# Designing a minibinder against LptC

The target is the LPS export ABC transporter periplasmic protein LptC from Ignavibacteriota.

Target sequence, possibly a single domain: MKSFSRWWFAAAFLVCGCEDKTQPSVTSTVDSRTLPQQESWNSTIVVSDSGRISAIIEAGYIRVSELSRQTQMSNGVKVRFFNRDGMESSLLTSEEGSVDELTNNLEARKNVVVVSSDSSKMITEKLYWDNQRQLIHTPEYVQITSAKDRLQGHGFESDQSLKHYRIFRVTGQTQTD

Starting minibinder: SNYSMEAEYKMEVTKLMPGRYRAMVNVLQIVREDGVEEKRPYNVIVLIKAKSEEEVIEIALAWFREEGIIP

Backbone model:
């Protein structure tokens, strides 16, 4: 086993708060070991590319597999996507998901909902984030609602903010105003 | 006033491939107010494209400070 473990000691001090009865104190680090598969509850995954945070993922349960380089998520998944200005561009929720740690590709599964900052909304059962292309996509059935239209169809791709999207096989369209 | 906040953390950094790292971080935030101590756990995985392990640590700690997880 490599152990893919490296121990880092870091002291984090608080605290300006010297108005109380105690001085700032030294934070200690507790050693741990990397196992082939690790579990975590109520956990956050921070995804960063080139020094910018592109997504923050929260999940009720996470399992990391060293062999597959996959982080599996369940018990509720929430993904906050950020644009280049650091502003939240959309919010994804689902019941389950996974992250490919080598690519930062994301898969969201079961009751997937994406809501953009301009309130466009897309619903599907399975959605993929292609990190290299910066696109969300699915071959599944989708429903997307905007200020003007509600569209349904099979196969979808879009930017993360749902501003530029394509439905491959449209099966329905109605105006929403 | 009797407020203070400090944090204990451990961080395990793994190089997944050249330029890509995972940091697994467990933080225990310790808040004391008026003689009452509360411990708040945070479990964070940082998946990051970075040049070195040192850069991963810097980015992770900066984020924890910005979020108020560590002082």
């Amino acid at each position: 086993m490599k152990s893919f473990s490296r121990w880092w000691f870091a002291a984090a001090f608080l605290v300006c708060g010297c108005e109380d009865k105690t001085q700032p104190s030294v934070t200690s680090t507790v050693d741990s070991r990397t196992l082939p598969q690790q579990e975590s509850w109520n956990s956050t995954i921070v995804v960063s590319d080139s020094g910018r945070i592109s997504a923050i993922i929260e999940a009720g349960y996470i399992r990391v597999s060293e062999l597959s380089r996959q982080t599996q998520m369940s018990n509720g998944v929430k993904v906050r996507f950020f644009n280049r200005d650091g502003m939240e561009s959309s919010l994804l929720t689902s019941e389950e998901g996974s992250v490919d740690e080598l690519t930062n590709n994301l898969e969201a599964r079961k009751n997937v909902v994406v809501v953009s900052s301009d309130s466009s909304k897309m619903i599907t059962e399975k959605l993929y984030w292609d990190n290299q292309r910066q696109l969300i996509h699915t071959p599944e059935y989708v429903q997307i609602t905007s200020a003007k239209d509600r569209l349904q169809g099979h196969g979808f791709e879009s930017d993360q903010s749902l501003k530029h999207y394509r439905i491959f096989r449209v099966t329905g369209q109605t105006q929403t105003d | 006033s009797n407020y203070s906040m400090e944090a204990e953390y451990k961080m395990e950094v793994t190089k997944l491939m050249p330029g890509r790292y995972r940091a697994m971080v467990n933080v225990l935030q310790i808040v004391r107010e008026d003689g009452v101590e509360e411990k708040r756990p945070y479990n964070v995985i940082v998946l990051i494209k970075a040049k070195s392990e040192e850069e991963v640590i810097e980015i992770a700690l900066a984020w924890f400070r910005e979020e108020g997880i560590i002082p």

All structures and outcomes here are computed rather than measured, so every statement about binding is a prediction.

## 1. I48V

With I48V, the modelled interface improves. Ile48, on the binder's third strand, rests against target Ser48, and the shorter valine does the same. Valine keeps the β-branching that suits a strand, though the unchanged contact does not explain the gain. This variant becomes the working design.

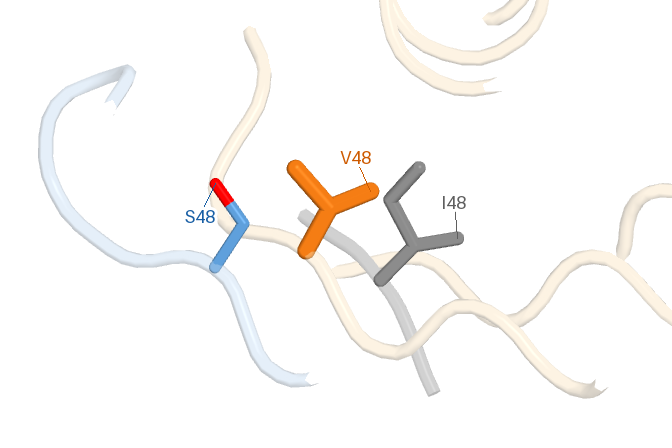
I48V beside target Ser48, with the old side chain gray, the new one orange and target residues blue. Throughout, dashed lines are the polar contacts of just the one model drawn; the text counts only contacts that most of the models share.

## 2. I30L

I30L makes the modelled interface deteriorate sharply. Neither side chain at this position on the binder's second strand holds a steady contact with the target. Yet the binder moves, and its Asn43 loses both a hydrogen bond to the backbone of target Trp41 and its contact with target Ser43. The effect is presumably indirect, perhaps through the binder's own packing. Ile30 stays.

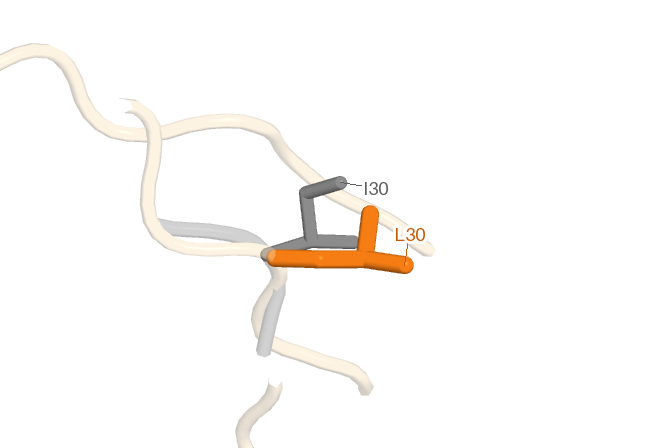
I30L, with the old binder overlaid on the new pose and no target residue near enough to draw.

## 3. L47A

The modelled interface deteriorates severely with L47A. Leu47, on the binder's third strand, forms backbone hydrogen bonds with target Val46 and Ser48 while its side chain lies against target Ile45, Val99 and Glu101. Alanine keeps the backbone bonds but gives up that packing, and as the binder resettles, its Arg22 leaves target Val64. Strand pairing apparently needs the support of a side chain that covers this largely nonpolar patch. Leu47 is retained.

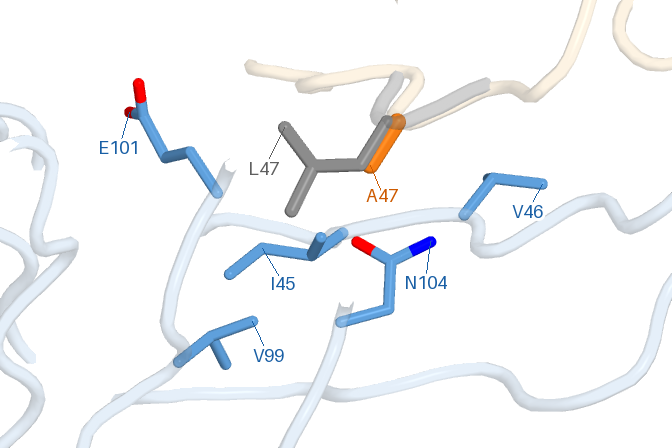
L47A with target Ile45, Val46, Val99, Glu101 and Asn104.

## 4. K49M

Under K49M, the modelled interface deteriorates by a wide margin. Binder Lys49 continues the third strand's backbone pairing with target Ser48, whereas methionine only grazes target Ser48 and Asp49. The binder shifts, and its Asn43 parts from target Trp41 and Ser43. Methionine has a backbone equally able to pair, so the lysine side chain may help position the strand, possibly through attraction to the acidic Asp49. The working design keeps Lys49.

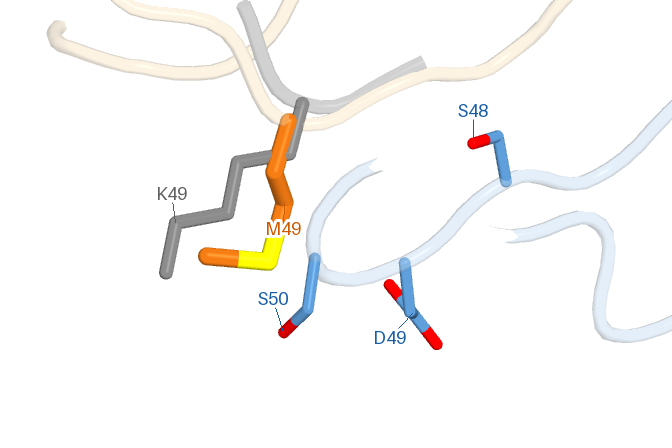
K49M with target Ser48, Asp49 and Ser50.

## 5. V46F

V46F improves the modelled interface. On the binder's third strand, Val46 scarcely reaches the target's own Val46, but the larger phenylalanine settles against it, plausibly burying more nonpolar surface. In the adjusted pose, binder Val44 gains contact with target Thr44. Binder Asn43 again lets go of target Trp41 and Ser43, so that loss need not be decisive by itself. Phe46 joins Val48 in the working design.

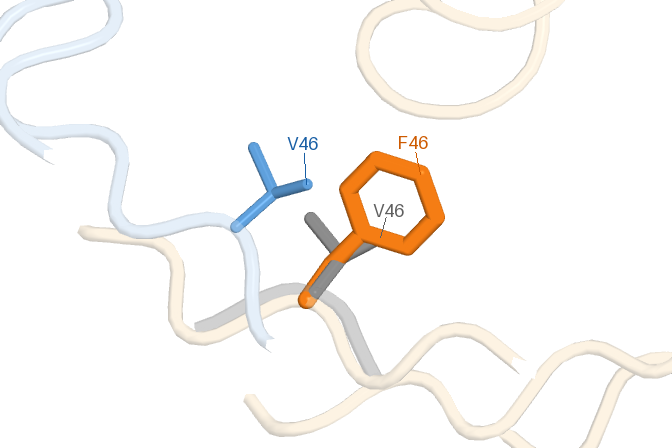
V46F beside target Val46, with the old binder overlaid on the new pose.

## 6. E12Q

E12Q leaves the modelled interface about as good as before. Glu12, on the binder's first strand, hydrogen-bonds to target Ser5 and touches both Ser5 and Trp7. The neutral glutamine instead brushes target Asp31, Arg33 and Gln37. With the change in pose, binder Tyr9 meets target Val26 and Ser28 and forms a backbone hydrogen bond with target Thr27. This exchange suggests that the target's N-terminal region has no single preferred arrangement against the binder. Glu12 remains.

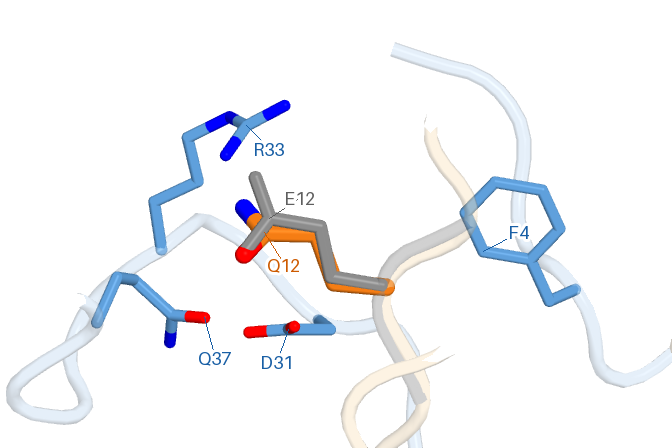
E12Q with target Phe4, Asp31, Arg33 and Gln37, the old binder overlaid on the new pose.

## 7. E12R/L47Y

When E12R and L47Y are combined, the modelled interface deteriorates. Binder Arg12 trades the contacts with target Ser5 and Trp7 for a hydrogen bond to target Gln38. Binder Tyr47 preserves leucine's packing and backbone pairing, and adds hydrogen bonds to target Thr71 and Glu101.

However, the binder is displaced: its Leu16 and Arg22 move away from target Arg69, and Arg22 also leaves target Val64. The bulky ring may disturb these neighbouring contacts, but the two mutations cannot be judged separately. Neither is kept.

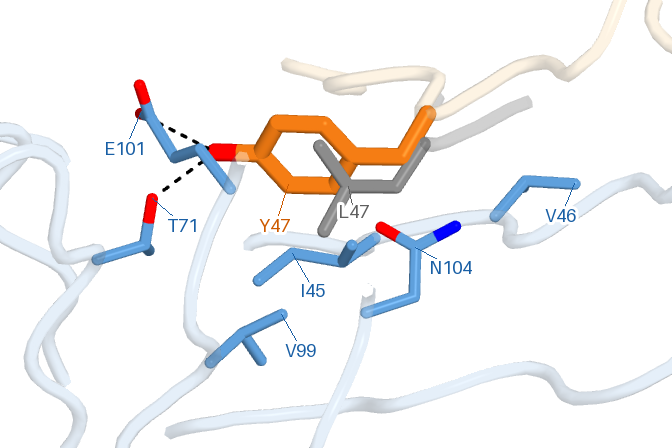
L47Y with target Ile45, Val46, Thr71, Val99, Glu101 and Asn104.

## 8. E6D

The modelled interface is essentially unchanged by E6D. Glu6, on the binder's first strand, leans on Phe13 in a target loop. Aspartate carries the same charge on a shorter side chain and finds no lasting partner as the pose adjusts. The contact appears to contribute little, and the working design keeps Glu6.

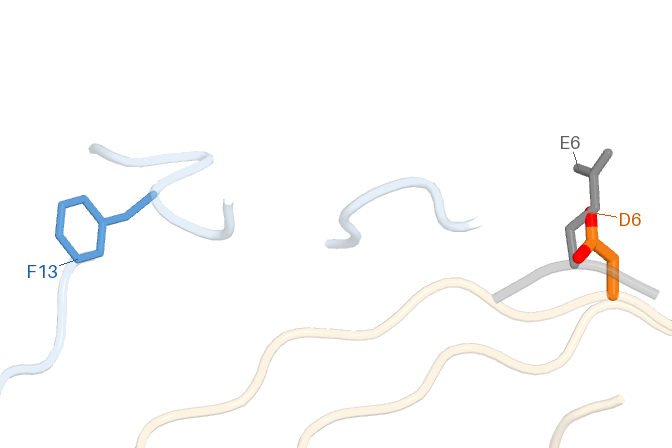
E6D beside target Phe13.

## 9. R22S/V44A

The pair R22S/V44A causes the modelled interface to deteriorate. Arg22, on the binder's second strand, lies against target Val64 and Glu101 and forms salt bridges with target Glu66 and Glu101, despite the like charge of target Arg69 nearby. Serine makes only glancing contact with Arg69 and Glu101. On the binder's third strand, Ala44 hardly reaches target Thr44, which valine met firmly, and the pose changes. Both mutations remove contacts, so either could be responsible, and both are discarded.

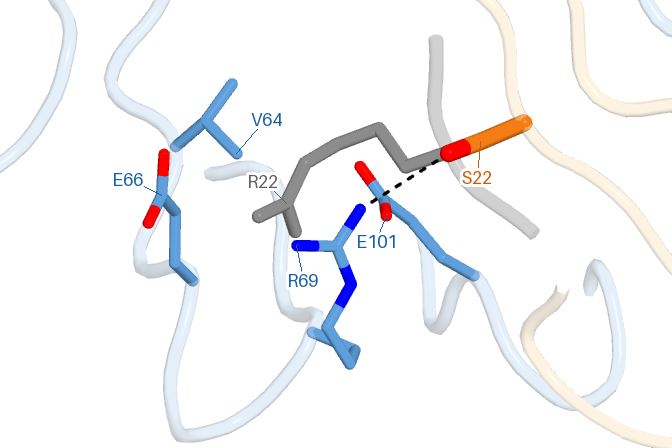
R22S with target Val64, Glu66, Arg69 and Glu101.

## 10. L47K

With L47K, the modelled interface deteriorates. The binder's new lysine maintains the backbone pairing and still lies against target Ile45 and Val99. It gains a hydrogen bond to target Thr71 and exchanges packing against target Glu101 for a salt bridge. Meanwhile, the binder repositions, and its Leu16 and Arg22 draw away from target Arg69. The new polar bonds may not repay the cost of stripping water from a charged group and unsettling nearby residues. Leu47 stays.

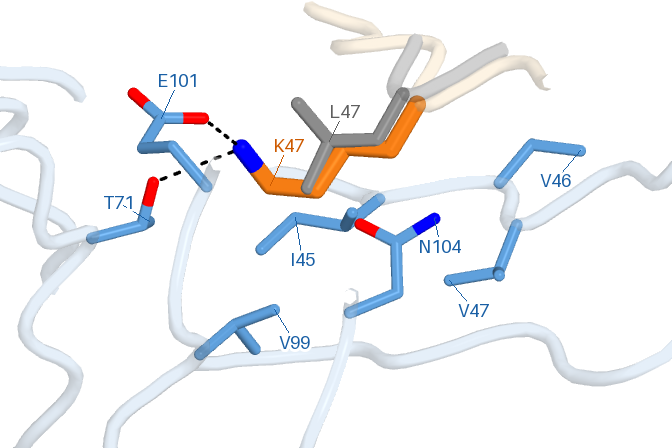
L47K with target Ile45, Val46, Val47, Thr71, Val99, Glu101 and Asn104.

## 11. E8D/L47F

Introducing E8D/L47F makes the modelled interface deteriorate. Glu8, on the binder's first strand, only skims target Ala10 and Ala12, and aspartate has no steady contact. Binder Phe47 keeps all of leucine's partners, but in the altered pose binder Leu16 loses target Arg69 and binder Arg22 loses target Val64.

Phe47 cannot be blamed alone. Still, binder Leu16 loses the same contact with tyrosine, lysine and phenylalanine at position 47, suggesting that longer side chains fit less well here. Both mutations are dropped.

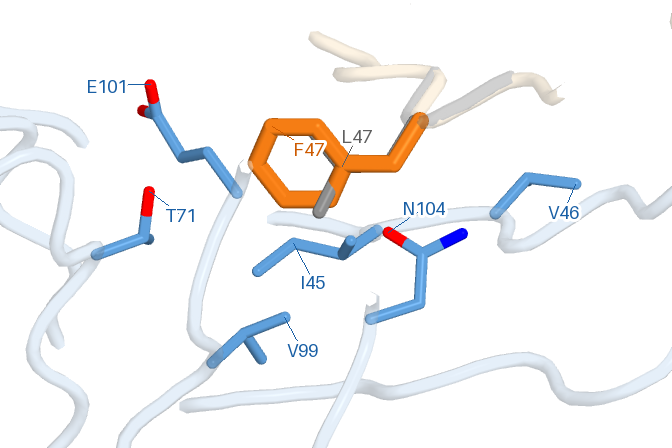
L47F with target Ile45, Val46, Thr71, Val99, Glu101 and Asn104.

## 12. V13M

After V13M, the modelled interface holds roughly level. Val13, on the binder's first strand, touches target Trp8, whereas the longer, more flexible methionine keeps no steady contact in the shifted pose. Another contact with the target's N-terminal region thus seems dispensable. The working design retains Val13.

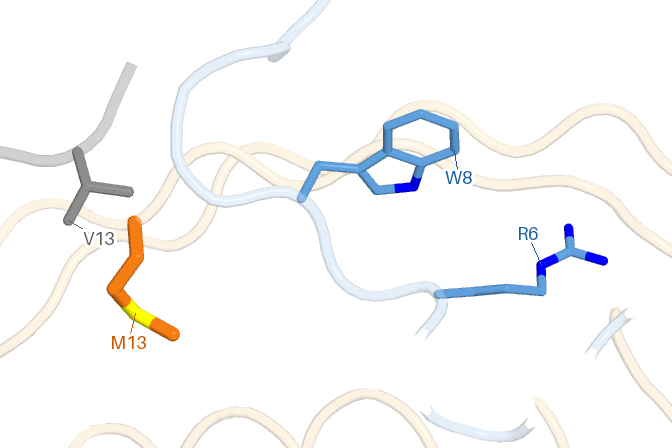
V13M with target Arg6 and Trp8.

## 13. R22Q

R22Q yields a modelled interface that deteriorates. The binder's glutamine hydrogen-bonds to target Glu101, but arginine's salt bridges with target Glu66 and Glu101 disappear, as does its packing against Val64 and Glu101. The binder moves, and its Leu16 slips off target Arg69. This single mutation shows that replacing Arg22 is costly even with Val44 intact. Arginine's reach and charge probably outweigh any repulsion from target Arg69, and it is kept.

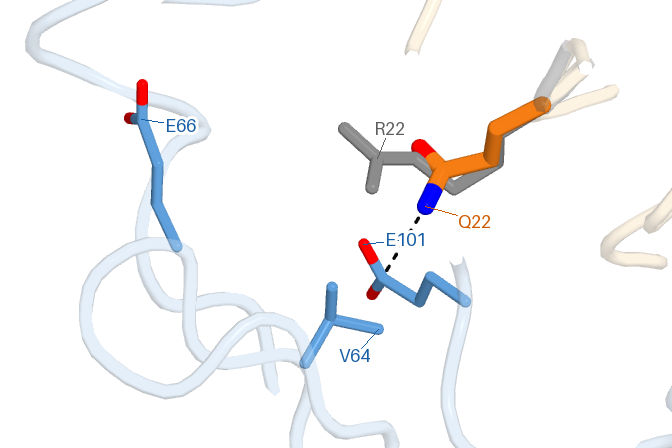
R22Q with target Val64, Glu66 and Glu101.

## 14. I59L/F64L

With I59L/F64L, both in the binder's helix, the modelled interface improves. Ile59 makes only faint contact with target Ser48, while leucine, which branches farther from the backbone, nestles against target Ser48 and Gly51. Binder position 64 has no steady target contact as either phenylalanine or leucine.

The pose adjusts, binder Asn43 recovers its hydrogen bond to the backbone of target Trp41 and its contact with target Ser43, and binder Pro71 meets target Phe13. The gain could come from direct packing, from changes within the binder, or from both. The two mutations enter the working design together.

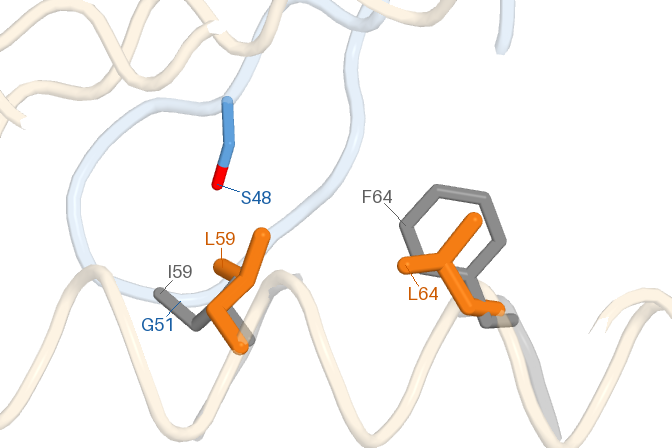
I59L/F64L with target Ser48 and Gly51.

## 15. E6D

In this new background, E6D makes no appreciable difference to the modelled interface. Binder Glu6 now rests on target Leu14, and aspartate again has no steady partner. As the pose changes, binder Pro71 also loses target Phe13. Contacts with this target loop appear to matter little, and Glu6 stays.

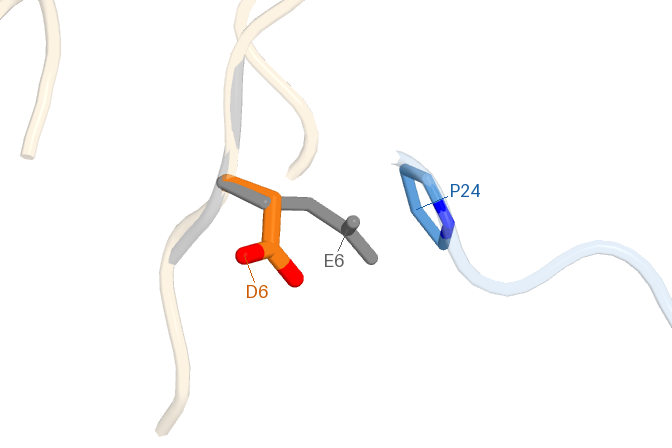
E6D with target Pro24, the old binder overlaid on the new pose.

## The resulting design

The best design overall is variant 14, which carries V46F/I48V/I59L/F64L. Its modelled interface is much improved over the starting one and is predicted with confidence.

Final sequence: SNYSMEAEYKMEVTKLMPGRYRAMVNVLQIVREDGVEEKRPYNVIFLVKAKSEEEVIELALAWLREEGIIP

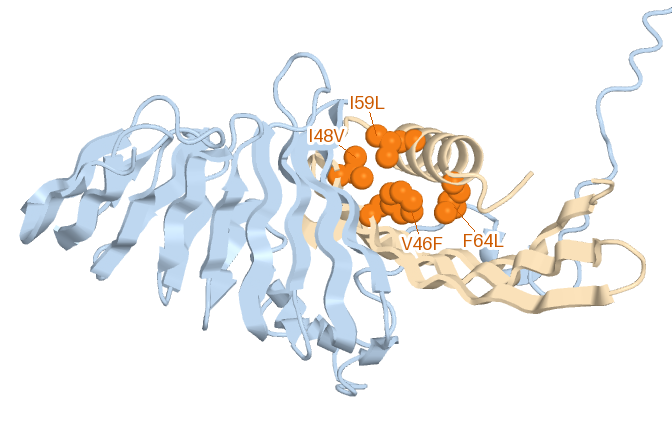
The whole final complex, with the target pale blue, the binder pale orange and side chains that differ from the start as orange spheres.

## What LptC wants from a binder

The predictions favor a binder strand that pairs with the target's strand, here through binder Asn43, Ile45, Leu47 and Lys49 against the backbone of target Thr44, Val46, Ser48 and Ser50. Along the binder strand, they favor a large nonpolar side chain such as phenylalanine at position 46, leucine at 47 to cover target Ile45 and Val99, a compact valine at 48 and lysine at 49.

Beside that strand, the models prefer a long, positive side chain at binder position 22, where arginine bridges target Glu66 and Glu101. Binder Leu16 against target Arg69 and Trp63 against target Val46, Ile53 and Ile56 extend the packing, though neither was mutated. In the helix, Leu59 and Leu64 are favored as a pair, with only Leu59 in steady contact with the target.

The predictions argue against shrinking or charging binder Leu47 and, less firmly, against aromatic rings there. They also disfavor neutral replacements for binder Arg22, methionine at 49 and leucine at 30, even though that last position makes no steady target contact. Contacts from binder positions 6, 12 and 13 to the target's N-terminal region come and go with little predicted effect, so they look like a poor foundation for a design.